The target is a Clostridium protein containing a phage integrase N-terminal SAM-like domain, and the sequence used here may cover just one domain of it.

Target sequence: MSELRNKMKMYMELKGYSSITIKYYLRNISNFAKFYNKSPQLLGEKEINGYLYYCITEKQLTERSVNIIYSTLKLLYTKILM

The binder is a 126-residue nanobody, numbered sequentially along its chain rather than by an antibody scheme.

Starting sequence: QVQLQESGGGLVQAGGSLTLSCAVSGLTFSNFNMGWFRQAPGKEREFVAAIRASDGSTYYTDSVKGRFTISRDNAKNTVFLQMNSLKPEDTAVYYCAANFSLFRRISGDPDIYVYWGQGTQVTVSS

Here is the predicted structure of the unmutated complex.
Amino acid sequence: MSELRNKMKMYMELKGYSSITIKYYLRNISNFAKFYNKSPQLLGEKEINGYLYYCITEKQLTERSVNIIYSTLKLLYTKILM
Amino acid sequence: QVQLQESGGGLVQAGGSLTLSCAVSGLTFSNFNMGWFRQAPGKEREFVAAIRASDGSTYYTDSVKGRFTISRDNAKNTVFLQMNSLKPEDTAVYYCAANFSLFRRISGDPDIYVYWGQGTQVTVSS
């Protein structure tokens, strides 16, 4: 997590994200990893969809909150982990 | 509350046409790949068509290529399936489904679709 966290943070700083946005994105990654008790490197599309579904149905998060979590995971998997 | 509501099913003669619609609410439509699946009595649910959120790319199962066209209207939060040259083997309940548009791959695997409609019956008589 600390290596992945640092890569994500550095990428977001270089792209000009606000410190507040970076804080939320890093928290979202941590919560995702904790949900499955695995590094995100070991997780895939089914786990991502399942987590987002859990956020909607069990946590009853708003559409706005879920969209932020979705944006976090999209950035992580398409730019950091590939 | 997310809802996917299919409409446009019915009874049609072989060779005829139908347009299915799926109205989507309770989600940010532009973040979702949309798909159509169908299930005939006694058979497993099968993939029909899908359309990608990001670039509108379409994918079809071989048995419907050239006859069916999937499209989406992001302004109306609606996905469509235009079905032409219908055959009796197209008879099924048709389901609209949604998947988060996170990965580039669009998939016919029903296990990755997180939201499903209730289905609409299409019956093609000979």

The site lies on the target's helices. It combines aliphatic residues (I48, L52, I56) and tyrosines (Y53, Y70, Y77) with polar and charged ones (E45, K46, N49, E63, N67, K74). The starting nanobody covers most of this surface with CDR3, while CDR1 reaches target E63, N67 and Y70. Every statement about binding rests on a prediction of the interface, so structures and outcomes alike are computed rather than measured.

## Design 1: F32L+S101D

When F32L+S101D is introduced into the starting nanobody, predicted binding improves greatly, and this becomes the working design. Binder position 32, in CDR1, has no stable contact with the target before or after. In CDR3, D101 keeps the backbone hydrogen bond that serine makes to target Y70. Elsewhere, binder V2 gains contact with target I56, while binder L102 and F103 lose some packing. These contacts do not explain the gain, and neither substitution can be credited alone.

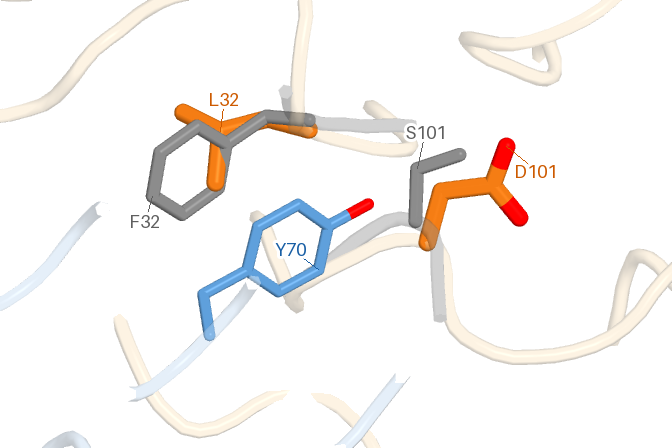
F32L+S101D is shown with target Y70, with old side chains in gray, new ones in orange and target residues in blue. These views use one predicted model apiece and draw its polar contacts as dashes; a bond that most other predictions lack is treated as absent in the text.

## Design 2: T28N

The predicted interaction between the target and the T28N variant suffers. In CDR1, threonine hydrogen-bonds to target E63 and N67, in addition to a backbone bond to E63. Asparagine keeps only the backbone bond, and binder F100 loses contact with target I56. CDR3 picks up other contacts, but apparently not enough to compensate, so T28 stays.

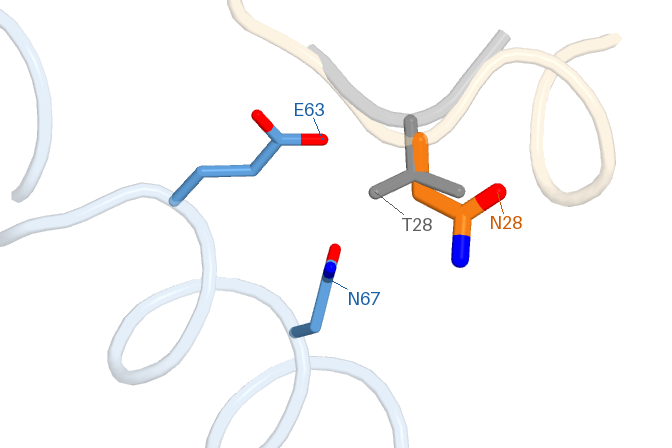
T28N is shown with target E63 and N67.

## Design 3: F103I

F103I: essentially no change in predicted binding. The CDR3 phenylalanine lies against target E45 and Y77, whereas isoleucine lies against Y77 and T78 and makes a backbone hydrogen bond to E45. Binder V2 and V114 lose contact with target I56 and Y53, respectively. The position seems able to use a hydrophobic side chain without a ring, but the working design keeps F103.

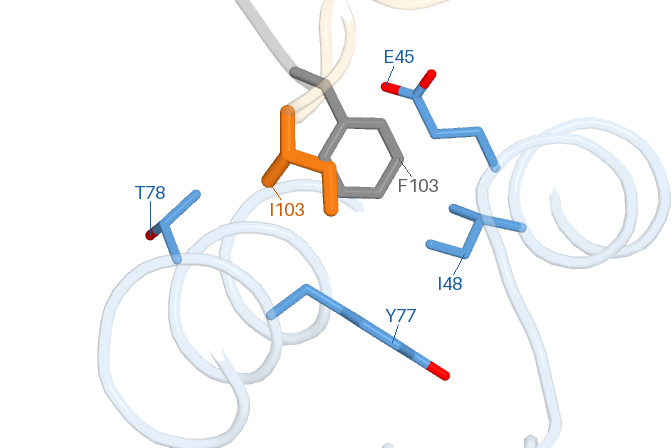
F103I is shown with target E45, I48, Y77 and T78.

## Design 4: V114P

Summary for V114P: a predicted improvement, which is carried forward. Valine, late in CDR3, touches target N49 and Y53, and proline here rests on Y53 alone. Binder F103 gains contact with target G44, while binder V2 leaves target I56. With no obvious increase in packing, a plausible explanation is that proline's ring restricts the backbone to a shape that suits the site.

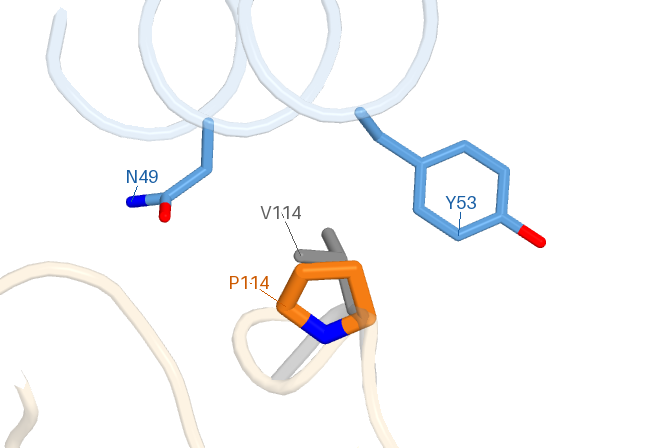
V114P is shown with target N49 and Y53.

## Design 5: L102Y

The L102Y variant is one to drop, as it is predicted to bind far worse. In the working design, this CDR3 leucine sits against target E45, I48 and Y70. Tyrosine keeps the first two but trades Y70 for Y77. The binder shifts on the target, and its F103 loses target G44, E45 and Y77. The larger side chain probably cannot fit the leucine's space and displaces its neighbor.

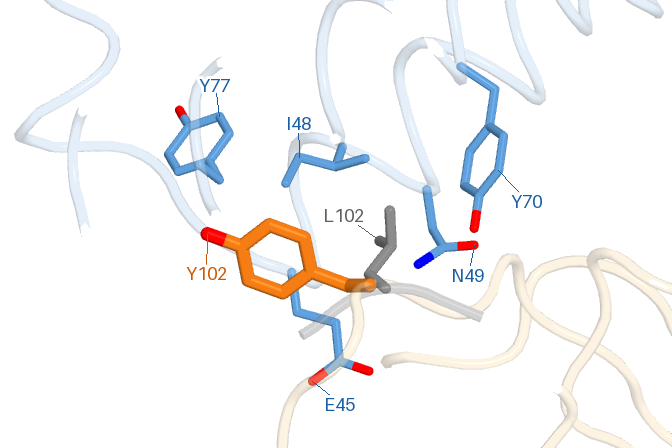
L102Y is shown with target E45, I48, N49, Y70 and Y77.

## Design 6: N99D

When N99D enters the working design, predicted binding is greatly weakened. The CDR3 asparagine only grazes target N49. Aspartate forms a hydrogen bond to it, but also brings a negative charge close to target E45. Binder T28 and F100 lose hydrogen bonds to target N67 and N49, respectively, and binder P114 comes off target Y53. Charge repulsion likely outweighs the new bond, and N99 is retained.

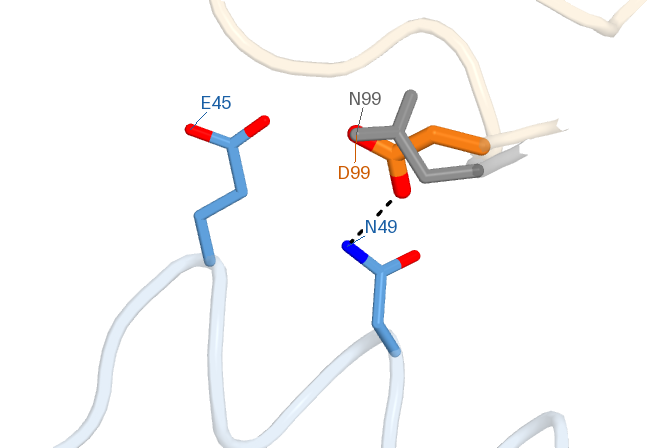
N99D is shown with target E45 and N49.

## Design 7: D101I

The modelled interaction between the target and the D101I variant suffers badly. In the current working design, D101 makes a salt bridge with target K74 as well as its backbone hydrogen bond to Y70. Isoleucine loses both and lies against target E45 instead. Neighboring contacts rearrange, and binder T28 loses its hydrogen bond to target N67. This suggests that a small acidic residue helps seat the loop, and D101 stays.

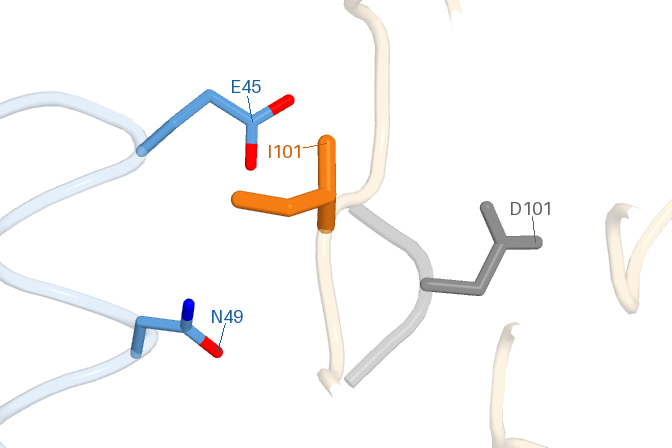
D101I is shown with target E45 and N49, with the previous binder overlaid on the new pose.

## Design 8: T28Q

T28Q: a worse binder in the prediction, and not adopted. Glutamine preserves the backbone bond to target E63 and the hydrogen bond to N67, and even adds packing against N67. What it lacks is threonine's side-chain bond to E63. Asparagine lacks that bond too, which points to the short hydroxyl-bearing side chain as the better partner for the target's carboxylate.

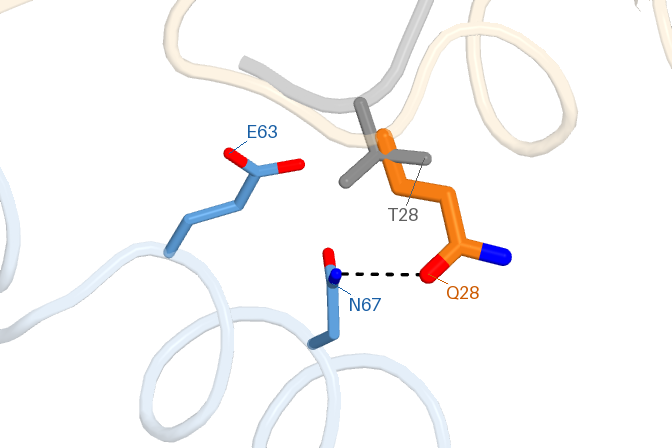
T28Q is shown with target E63 and N67.

## Design 9: D101T+F103H

Summary for D101T+F103H: a large predicted setback, so neither is kept. Threonine at 101 holds the backbone bond to target Y70 but cannot form the salt bridge with K74. Histidine at 103 touches and hydrogen-bonds to that lysine, giving up phenylalanine's contacts with target G44, E45, I48 and Y77. The lost charge pair, the lost packing or both could be responsible.

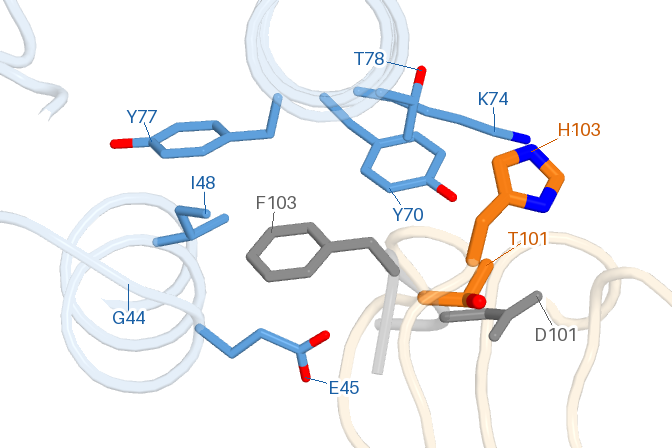
D101T+F103H is shown with target G44, E45, I48, Y70, K74, Y77 and T78.

## Design 10: G26N

The G26N variant is set aside, with weaker predicted binding. Both glycine and asparagine at this CDR1 position only brush target E63, and the one contact lost is between binder F103 and target G44. The contacts offer little explanation. Glycine may allow a backbone shape that CDR1 needs just ahead of T28.

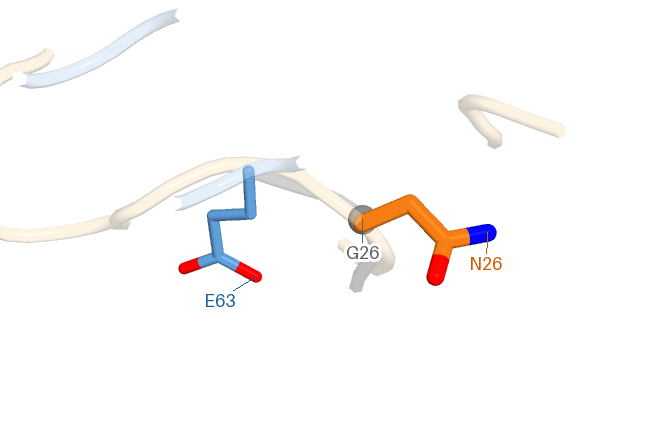
G26N is shown with target E63.

## Design 11: T28D

When T28D is introduced, computed binding is weakened. Like glutamine, aspartate keeps the backbone bond to target E63 and both touches and hydrogen-bonds to N67. Binder D101 also gains a backbone bond to target K74. However, a charged aspartate cannot donate a side-chain hydrogen bond to E63. All three replacements for T28 lose that bond, making it the likeliest common cause, and threonine remains.

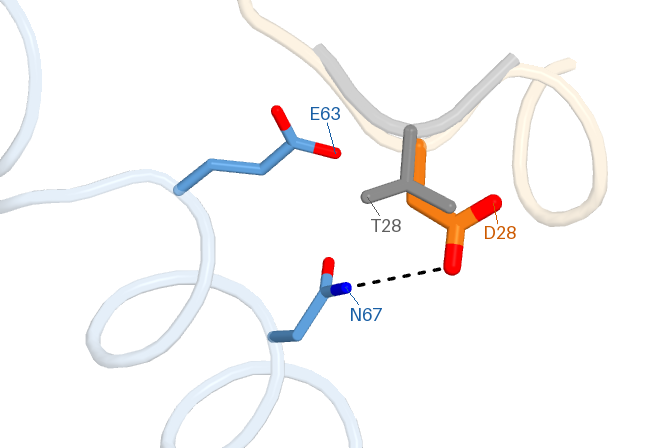
T28D is shown with target E63 and N67.

## Design 12: F100M

The predicted interaction between the target and the F100M variant suffers heavily. This CDR3 phenylalanine spans target L52, I56 and Y70 and makes a backbone hydrogen bond to N49. Methionine keeps all of these except I56, which binder V2 touches instead. A slim, flexible chain probably fills this broad hydrophobic patch less well than a flat ring, so the working design keeps F100.

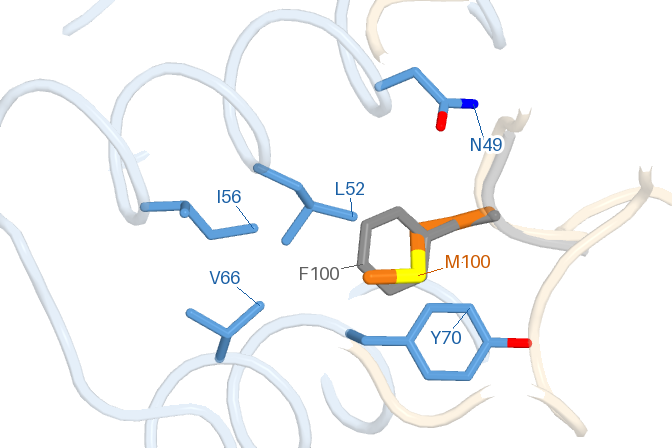
F100M is shown with target N49, L52, I56, V66 and Y70.

## Design 13: L102H+F103L

L102H+F103L: a far worse binder by prediction, and the pair is discarded. Histidine at 102 stays on target E45 and I48 but loses Y70. Leucine at 103 leaves target G44, E45, I48 and Y77 for K74 and T78. A polar ring may be a poor match for the surface that L102 covers, although its effect cannot be separated from that of the neighboring substitution.

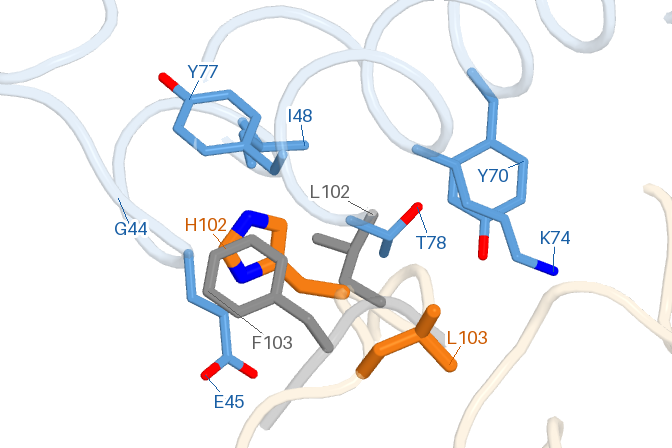
L102H+F103L is shown with target G44, E45, I48, Y70, K74, Y77 and T78.

## Design 14: F100R+R104Y

Summary for F100R+R104Y: a severe predicted setback, leaving the working design as it is. Before the change, binder F100 covers target L52, I56 and Y70, and binder R104 lies against target E45. The variant cannot be placed reliably on the target, so its contacts are unknown. Putting a charged arginine on a hydrophobic patch is plausibly costly, but R104Y may contribute as well.

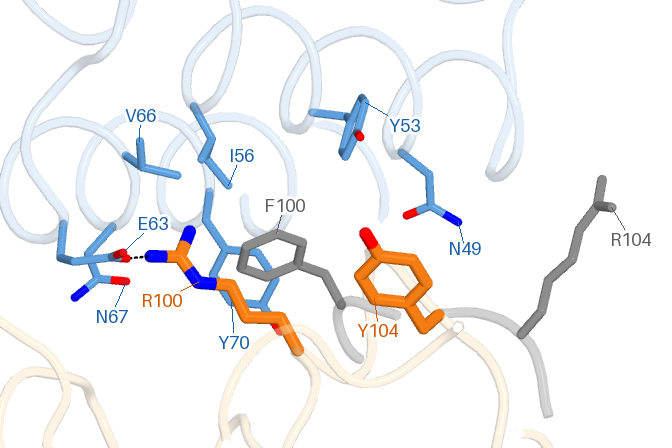
F100R+R104Y is shown with target N49, Y53, I56, E63, V66, N67 and Y70.

## Design 15: Y115F

The Y115F variant is a keeper: it is predicted to bind better and becomes the working design. At the end of CDR3, either ring rests on target Y53 and I56. Binder F100, L102 and I112 gain contact with target N49, K74 and K46, respectively, while binder L102 and F103 lose target E45 and G44. Removing the hydroxyl may suit the largely nonpolar surroundings and let the loop settle differently.

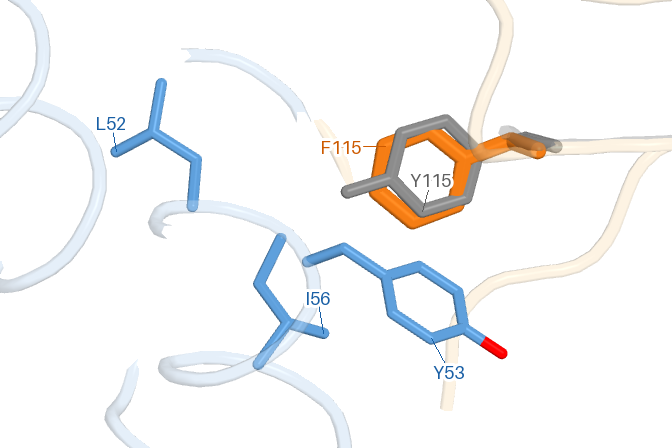
Y115F is shown with target L52, Y53 and I56.

## Design 16: I112M

When I112M is introduced into the working design, predicted binding is essentially unchanged. Either CDR3 side chain lies against target E45 and K46, presumably along the nonpolar stems of these charged residues. Binder L102 and F103 add contacts with target E45 and T78, respectively, to no clear benefit. The position appears to accept more than one hydrophobic shape, and I112 is kept.

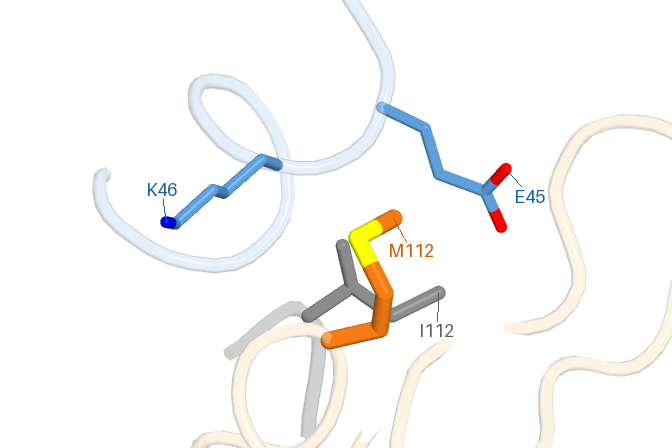
I112M is shown with target E45 and K46.

## Design 17: D111Q

The computed interaction between the target and the D111Q variant is largely unaffected. In the working design, this CDR3 aspartate makes only marginal contact with target K46, whereas glutamine hydrogen-bonds to it. The new bond may merely offset the loss of a loose charge attraction. The substitution is not carried forward.

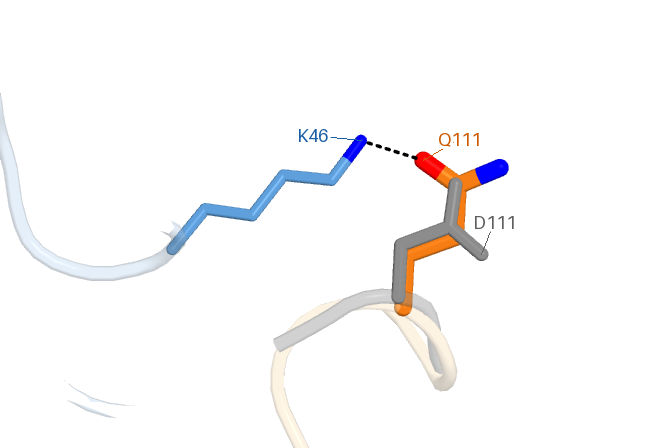
D111Q is shown with target K46.

## Design 18: F100W

F100W: no appreciable change in predicted binding. Tryptophan reproduces phenylalanine's backbone bond to target N49 and its packing against N49, L52, I56 and Y70, while binder L102 loses target K74. Set beside the methionine result, this suggests that an aromatic ring spanning the patch matters and that extra bulk adds little. F100 stays.

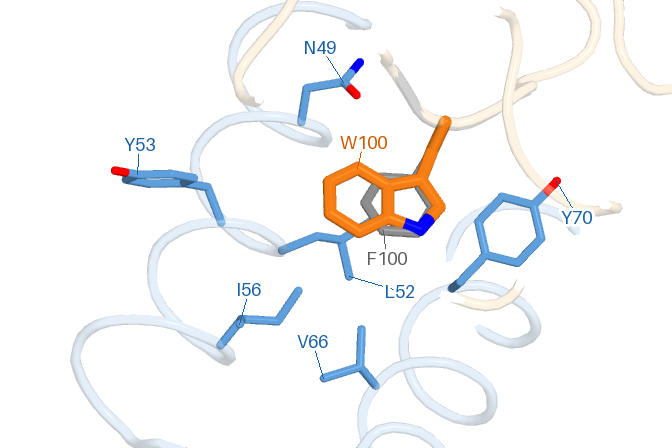
F100W is shown with target N49, L52, Y53, I56, V66 and Y70.

## Design 19: P114L

Summary for P114L: a major predicted setback, so proline is retained. Leucine touches target N49 and Y53, just as proline does in the current working design. The differences lie elsewhere: binder F100 loses its backbone bond and packing with target N49, and binder L102 loses target K74, although binder L27 gains target I56. Since proline outperforms both valine and leucine, its value probably lies in shaping CDR3.

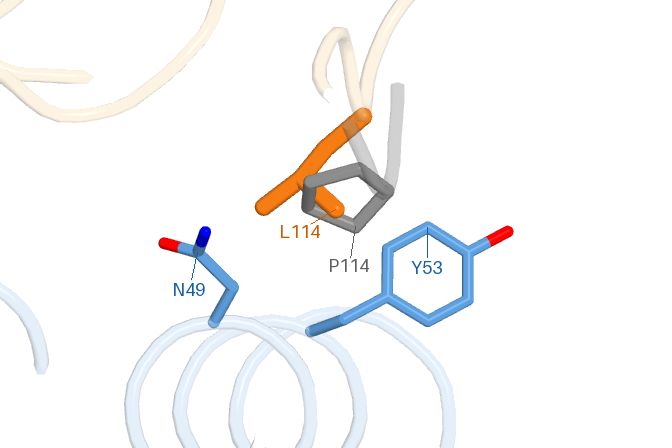
P114L is shown with target N49 and Y53.

## The resulting binder and what the target favors

The best design overall is design 15, which carries F32L+S101D+V114P+Y115F. It is predicted to bind far better than the starting nanobody, and its interface is modelled with confidence.

Final sequence: QVQLQESGGGLVQAGGSLTLSCAVSGLTFSNLNMGWFRQAPGKEREFVAAIRASDGSTYYTDSVKGRFTISRDNAKNTVFLQMNSLKPEDTAVYYCAANFDLFRRISGDPDIYPFWGQGTQVTVSS

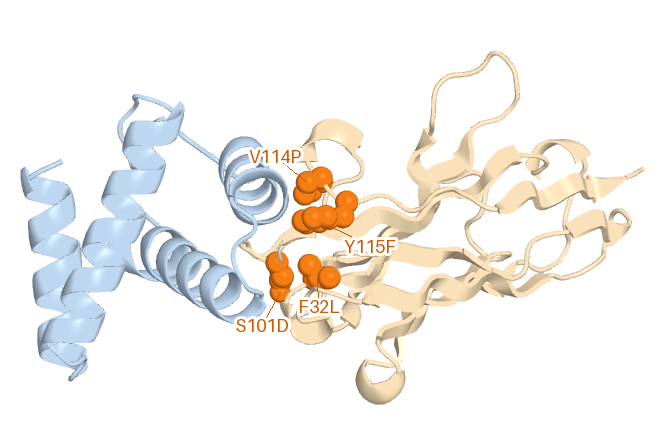
The whole final complex is shown with the target in pale blue, the binder in pale orange and the side chains that differ from the start as orange spheres.

The predictions favor a binder whose CDR3 lays hydrophobic side chains across the target's helices. Binder position 100 calls for an aromatic ring, phenylalanine or tryptophan, over target L52, I56 and Y70. Leucine suits position 102, against target I48 and Y70, and phenylalanine or isoleucine serves at 103, against target Y77. Proline at 114 and phenylalanine at 115 are preferred beside target Y53 and I56.

Among the binder's polar residues, the predictions favor threonine at 28, bonded to target E63 and N67, and aspartate at 101, near target Y70 and K74, although its salt bridge does not appear in every model. Binder positions 111 and 112 tolerate the substitutions tried. The changes to avoid are a negative charge at 99 near target E45, a bulky or polar ring at 102, loss of the ring at 100, and replacements for G26 or P114 that may disturb loop shape even where their own contacts hold.